# Nanobody design against the mRNA interferase EndoA

Target, EndoA from Eubacteriales: MEMELKKYDIVIADFGEDEFAGEQAGVRPCVIIQNNTGNKHSCTTIVMALTTKIKKLRQPTHFLLIPGSDNGLRQESMVLGECIRQISKERIIGKIGSVENTDDRSEIKRVYNANFGED

Starting nanobody, numbered sequentially along the chain: QVQLQESGGGLVQPGGSLRLSCAASGRISIRDLMSWFRQAPGKEREFVATADAVQDLQFYADSVQGRFTVSRDNAKNTVYLQMNSLKPEDTAVYYCAIHVRLSRDRFEWYWGQGTQVTVSS

Backbone model:
């Protein structure tokens, strides 16, 4: 629990076994979306899960994130804006990179807003 | 309980290679992640690599990607770290670790004693 986490970090997290249909399970990369005050002071953080199972490219909550030297990904990964979860920092295995590209950051915000966006 | 024993550390020249091994004993599941961390003197322990046996996937810290390869032999409960193109910055004590789910809401890390890797110019 001594890992320093920042918004837009890409971390590997263990979501455990699939207990309920439709929930994200297993070990996977996630992007940290919680603000840094929360990341510093809380035992939990907030993430969007990533998957290499590329489906439904047109879904508004999906963003295809391309591997880059900044983000640490080795394969194209779908950011799943509908898979927002508070997790204990105890689930985090390690950091593999951070999203530094501003266009990618904007897309991550867009998929978050596709769920919660304008009323 | 889980016990971890690392081996394979040593002194190597820059650009050289080493292969670390970590044998695990005790109650271990293929679902438990076996990972490598490292700690240089005066620095915090940092993540290096992990191997997920269930999905057959590997994940690496940015600083080692492309140079290190983690692998796992499930029959032997052993994880390996192949370190190529070693740099002086890789000098550290390398720790094997296993992340174990104790209950729905509790996880615990078990650590080996570490093996020294020194890359000297």
């Amino acid at each position: 629990m001594e890992m320093e986490l920042k918004k837009y970090d890409i971390v590997i997290a263990d979501f455990g076994e699939d207990e309920f249909a439709g929930e994200q399970a297993g070990v996977r990369p996630c992007v940290i979306i919680q603000n840094n005050t929360g990341n510093k002071h809380s035992c939990t953080t907030i993430v969007m899960a990533l998957t290499t199972k590329i489906k439904k490219l047109r879904q508004p909550t999906h963003f295809l994130l391309i591997p880059g030297s900044d983000n640490g990904l080795r394969q194209e990964s779908m950011v799943l804006g509908e898979c927002i979860r508070q997790i204990s920092k105890e689930r985090i295995i390690g950091k593999i990179g951070s999203v530094e590209n501003t266009d990618d950051r904007s897309e991550i915000k867009r998929v978050y807003n596709a769920n919660f966006g304008e009323d | 309980q889980v016990q971890l024993q690392e081996s394979g550390g040593g002194l190597v020249q820059p650009g050289g290679s080493l292969r670390l091994s970590c044998a695990a004993s005790g109650r271990i599941s293929i679902r438990d992640l076996m990972s490598w961390f490292r700690q240089a003197p005066g620095k915090e322990r940092e993540f290096v690599a992990t191997a997920d046996a269930v999905q057959d996937l590997q994940f690496y810290a940015d600083s080692v990607q492309g140079r290190f390869t983690v692998s796992r032999d499930n029959a032997k409960n052993t994880v390996y770290l192949q370190m190529n193109s070693l740099k002086p910055e890789d000098t550290a004590v390398y720790y094997c670790a296993i992340h174990v789910r104790l209950s729905r809401d509790r996880f615990e890390w078990y650590w080996g004693q570490g093996t020294q890797v020194t890359v000297s110019s």

Every structure and binding outcome here comes from computation, not from experimental measurement.

## The CDR3 loop

Replacing binder Trp109 with Phe in the starting design favorably shifts predicted binding. The smaller ring keeps the contact with the target's Ile93 and adds Met1, two hydrophobic partners that suit a nonpolar aromatic. Elsewhere, binder Phe47 reaches target Ile96 and binder Asp62 meets target Asp70, so the gain may partly reflect a better overall fit. This variant becomes the parent, the design on which further replacements are made.

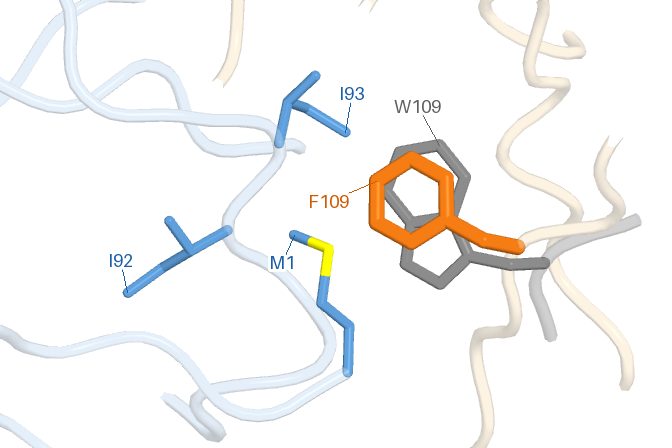
Trp109 to Phe beside target Met1, Ile92 and Ile93, with the old side chain gray, the new one orange and target residues blue. Throughout, dashed lines are the polar contacts of just the one model drawn; only those that persist from model to model count as bonds in the text.

Changing binder Asp105 to Tyr seems to hurt predicted binding. Both side chains only graze the target's Glu90, so the contacts do not explain the decline. Asp105 stays.

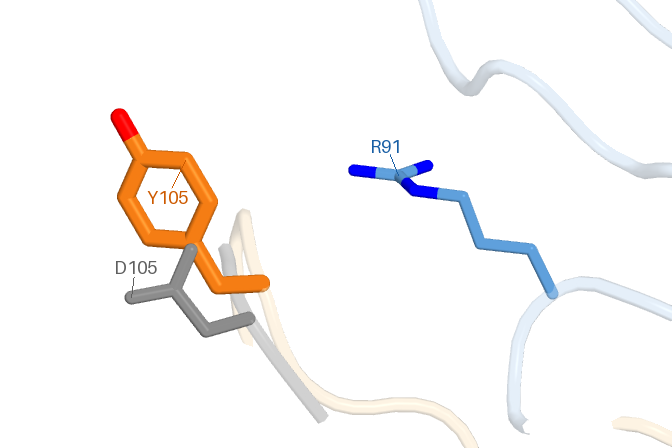
Asp105 to Tyr, with target Arg91.

Once His99 to Asp is introduced, the nanobody is predicted to be a far weaker binder. The histidine hydrogen-bonds to the backbone of target Glu90 while resting against Arg91 and Ile93, whereas the variant has no reliable docked arrangement. A short carboxylate probably cannot reproduce that combination of polar bonding and ring packing. His99 is retained.

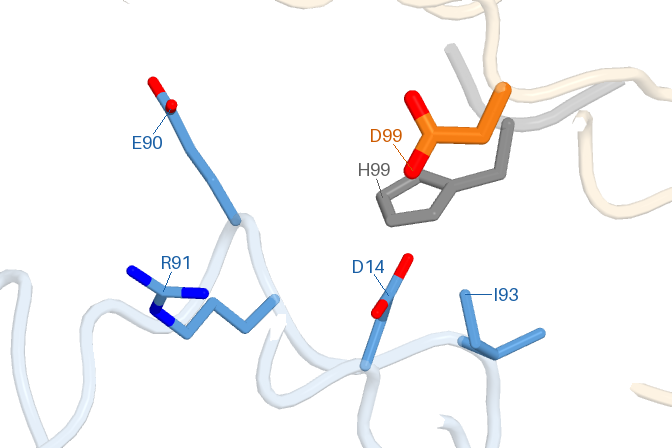
His99 to Asp, overlaid on the parent's pose, with target Asp14, Glu90, Arg91 and Ile93.

With binder Phe109 changed to Leu, predicted affinity falls. Leucine holds neither of the ring's contacts with target Met1 and Ile93, suggesting that hydrophobicity without the ring's reach is insufficient. Binder Phe107 also loses its backbone hydrogen bond to target Glu90, although binder Arg104 gains one to target Arg91. The parent keeps Phe109.

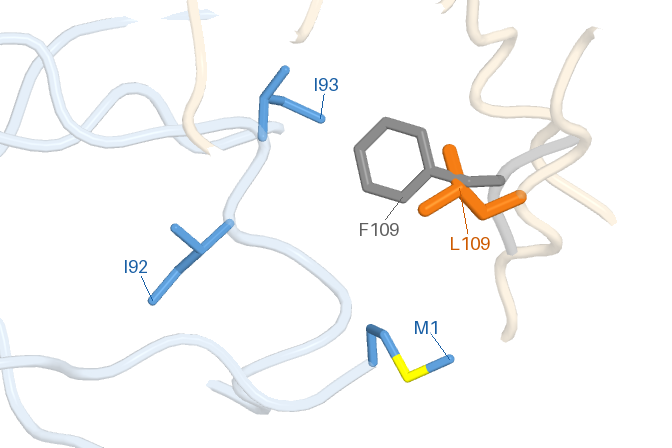
Phe109 to Leu, with target Met1, Ile92 and Ile93.

## CDR1 and CDR2

The variant carrying Leu33 to Val in CDR1 outperforms the parent in predicted binding. Leucine touches target Val27 and Ile93, while valine touches only Ile93, and binder Arg101 now sits near the like-charged target Arg91. Neither change obviously accounts for a gain, though a compact side chain may let the binder settle more comfortably around Ile93. This variant, with Val33 and Phe109, becomes the parent.

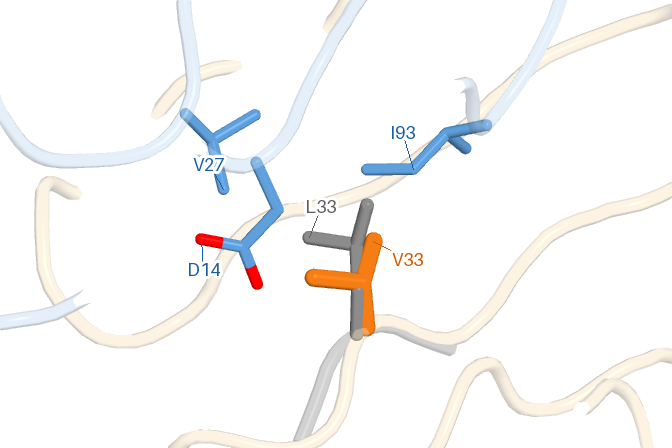
Leu33 to Val, with target Asp14, Val27 and Ile93.

When binder Ile28 becomes Val, the complex is predicted to form about as readily. Neither residue at this CDR1 position makes a lasting contact with the target, so trimming one carbon has little to act on. The parent is unchanged.

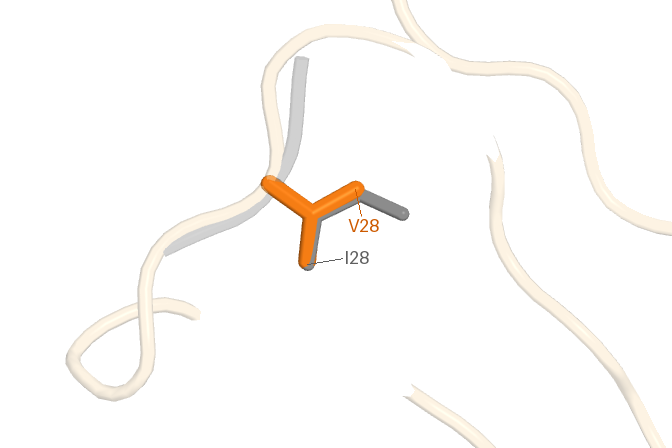
Ile28 to Val, with no target residue near enough to draw.

Phe59 to Trp, in the binder's CDR2, leaves predicted binding about where it was. The larger ring keeps target Ile12 and Pro29 and extends to Val27 and Ile96, but binder Tyr60 loses its contact with target Arg74. This hydrophobic patch appears to accept either aromatic without rewarding the extra surface. Phe59 stays.

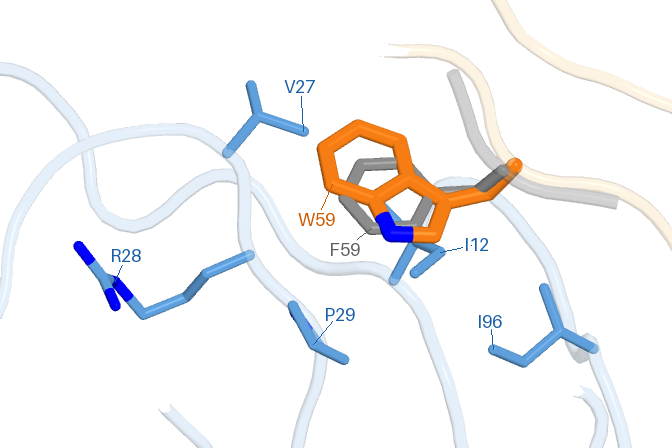
Phe59 to Trp, with target Ile12, Val27, Arg28, Pro29 and Ile96.

Changing Thr50 to Trp, also in CDR2, seems to hurt predicted binding badly. Threonine lies against the target's Ile93, and with tryptophan no dependable pose emerges. Several binder side chains already surround Ile93, so there is probably no room for an indole. The replacement is dropped.

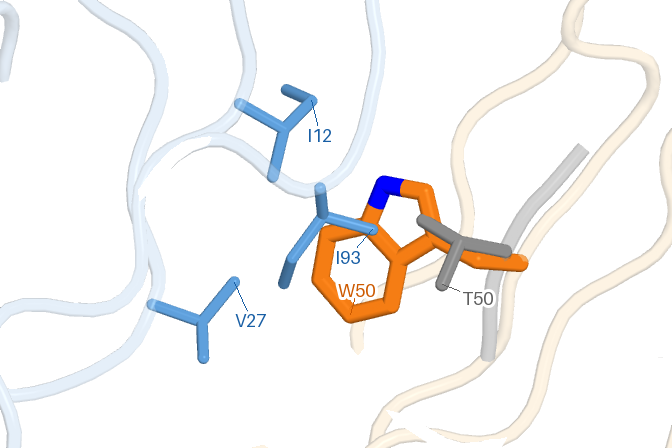
Thr50 to Trp, with target Ile12, Val27 and Ile93.

## CDR3 near the target's Arg91 and Ile93

With His99 to Phe, the nanobody is expected to become a much weaker binder. The phenyl ring still lies against target Arg91 and Ile93 but cannot make histidine's hydrogen bond to the Glu90 backbone. Binder Phe107 loses both its packing and its backbone bond to target Glu90 as well. Binder Asp105 gains a salt bridge to target Arg91, and binder Arg101 moves away from that positive charge, yet these do not compensate. The polar ring nitrogens therefore seem important, and His99 remains.

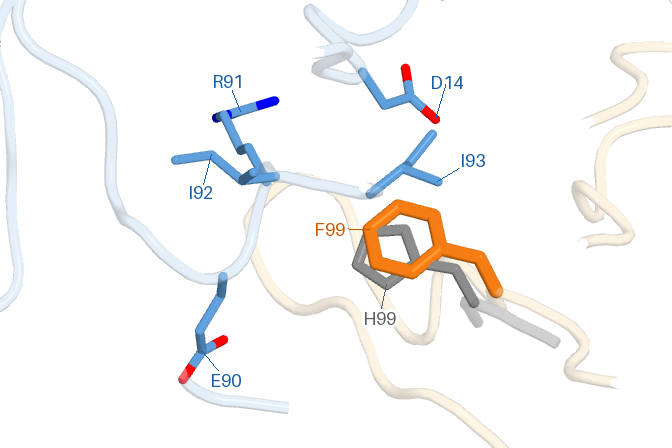
His99 to Phe, with target Asp14, Glu90, Arg91, Ile92 and Ile93.

Predicted affinity drops sharply when binder Phe109 becomes Asp. In the current parent the ring rests on target Ile93, while aspartate loses that contact and only brushes Met1. A charged group is probably a poor match for these nonpolar neighbors. Binder Arg104 forms a salt bridge with target Glu19 and binder Arg101 leaves target Arg91, but the variant is not rescued and is set aside.

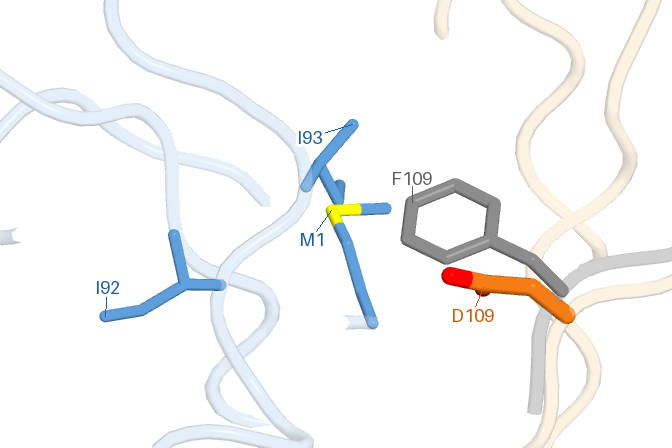
Phe109 to Asp, with target Met1, Ile92 and Ile93.

A variant with binder Phe109 changed to Val underperforms the parent in predicted binding. Valine loses target Ile93 and finds no stable partner, and binder His99 no longer leans on target Arg91. Like leucine, valine seems too small to span the gap, though both cost less than aspartate. Phe109 is kept.

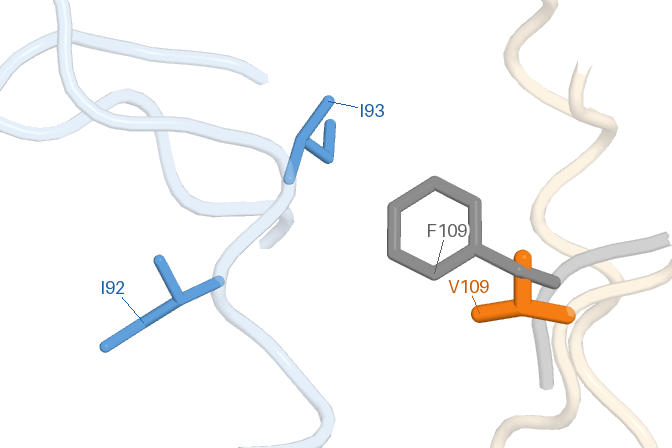
Phe109 to Val, with target Ile92 and Ile93.

## CDR2 beside the target's Val27

After binder Asp52 is replaced with Asn, the modelled complex forms about as readily as before. Both residues sit against target Val27, and binder Gln55 adds packing on target Gly26 and Val27. The negative charge at position 52 appears dispensable, but removing it brings no benefit, so Asp52 stays.

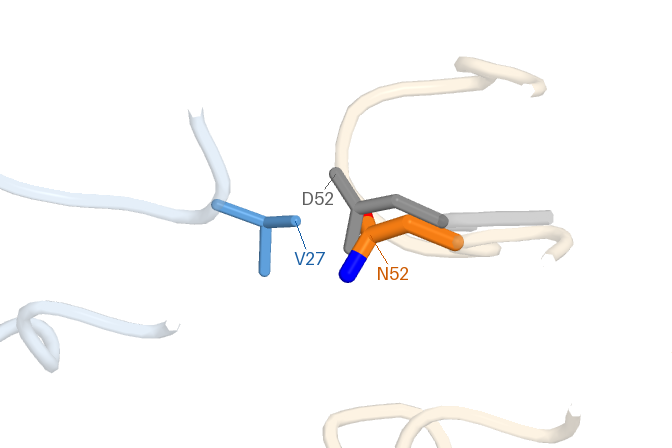
Asp52 to Asn, with target Val27.

Binder Asp52 to Tyr leaves predicted binding essentially where it was. Tyrosine also contacts target Val27. Binder Phe109 picks up target Met3, while binder Thr50 loses target Ile93 and binder Glu44 approaches the like-charged target Glu4. Position 52 seems to tolerate quite different sizes, and the parent is again unchanged.

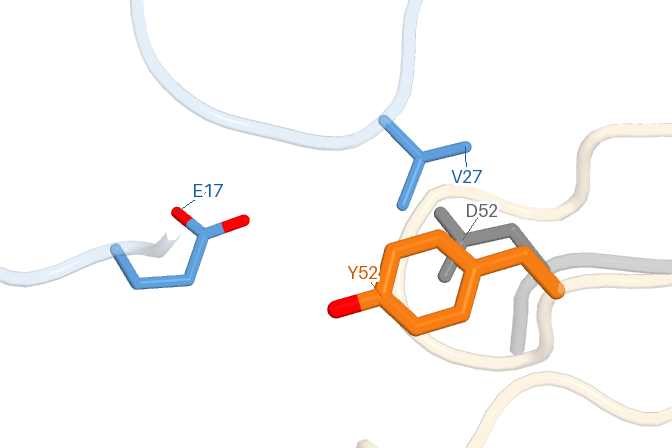
Asp52 to Tyr, with target Glu17 and Val27.

## Polar and aromatic side chains of CDR3 and CDR2

The binder's Phe107 to Gln change, in CDR3, seems to hurt predicted binding. Glutamine preserves the backbone hydrogen bond to target Glu90 and the packing on Glu90 and Arg91, but loses Asp14. Binder Arg101 shifts away from target Arg91, forming a salt bridge with target Asp14 and touching Gly16. The decline despite that new ion pair suggests that the ring's broad face is worth more. Phe107 is retained.

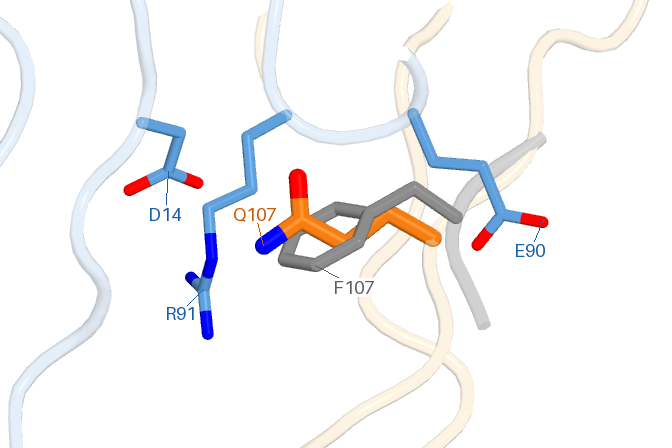
Phe107 to Gln, with target Asp14, Glu90 and Arg91.

Once CDR2's Gln55 becomes Ser, the nanobody is predicted to be neither a tighter nor a weaker binder. The short serine gives up the hydrogen bond to the backbone of target Val27, and binder Glu44 draws near target Glu4. That bond apparently contributes little, perhaps because water can substitute for it. Gln55 stays.

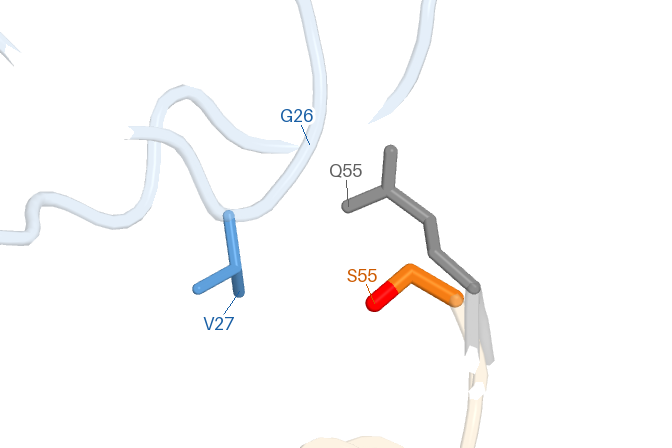
Gln55 to Ser, with target Gly26 and Val27.

With binder His99 changed to Ile, predicted affinity falls steeply. No credible pose remains in place of histidine's contacts with target Glu90, Arg91 and Ile93. Isoleucine offers neither a flat ring nor a hydrogen-bonding group, and the results with Asp and Phe suggest that both are needed together. The replacement is not carried forward.

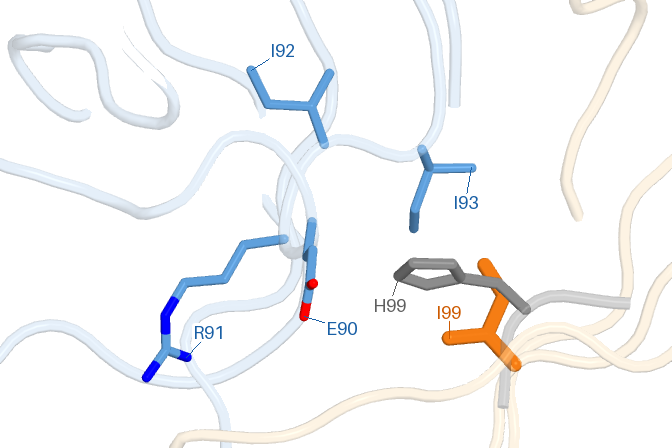
His99 to Ile, with target Glu90, Arg91, Ile92 and Ile93.

The variant carrying Arg101 to Leu in CDR3 roughly matches the parent in predicted binding. Leucine removes the positive charge near target Arg91 but makes no consistent contact of its own. The apparent repulsion probably costs little, as these long side chains can flex apart. Arg101 remains.

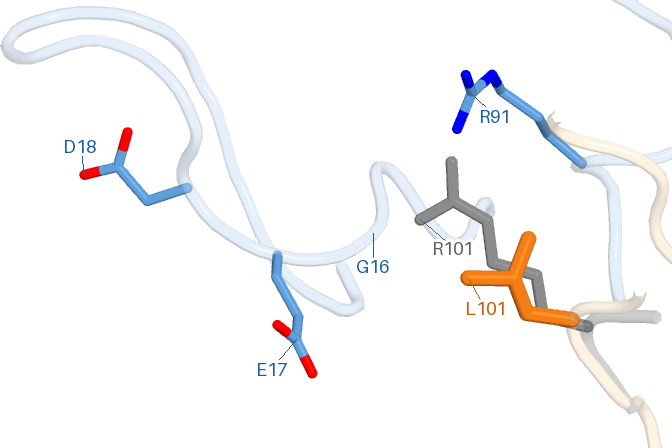
Arg101 to Leu, with target Gly16, Glu17, Asp18 and Arg91.

## What EndoA asks of a binder

The best design carries Trp109 to Phe and Leu33 to Val. It is predicted to bind far better than the starting nanobody, with a confidently modelled interface.

Final sequence: QVQLQESGGGLVQPGGSLRLSCAASGRISIRDVMSWFRQAPGKEREFVATADAVQDLQFYADSVQGRFTVSRDNAKNTVYLQMNSLKPEDTAVYYCAIHVRLSRDRFEFYWGQGTQVTVSS

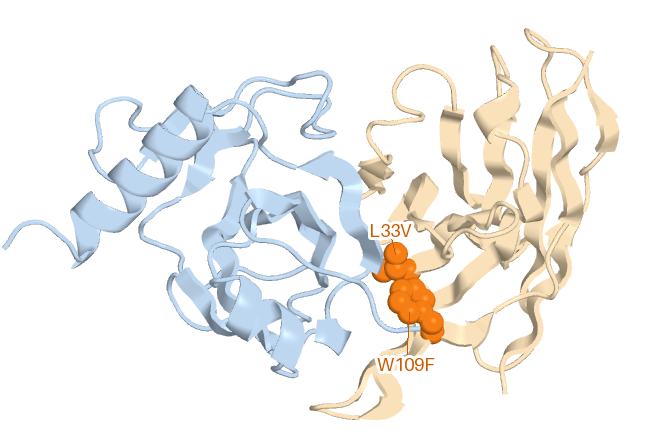
The final complex, with the target pale blue, the binder pale orange and the side chains that differ from the start as orange spheres.

The predictions favor a close fit around the target's Ile93, which binder Val33, Phe47, Thr50, His99 and Phe109 all touch. They prefer compact side chains at 33 and 50 and an aromatic at 109, where Phe does better than Trp. Beside the target's Glu90 and Arg91, they favor histidine at binder position 99, for its combined ring and backbone-directed hydrogen bond, and Phe over Gln at 107. Binder Asp105 is preferred to Tyr for reasons that remain unclear.

The target's Ile12 and Pro29 accept either Phe or Trp at binder position 59. Binder positions 28, 52, 55 and 101 tolerate the replacements tried, without predicted gain. The salt bridge from binder Arg31 to target Glu17 is present in the final model but untested, as are the framework contacts with target Met1, Arg74 and Ile96.

The predictions argue most strongly against replacing binder His99, crowding position 50 with a bulky ring or putting a negative charge at 109. They also disfavor trading the aromatics at 107 and 109 for smaller side chains, even when a new salt bridge appears elsewhere.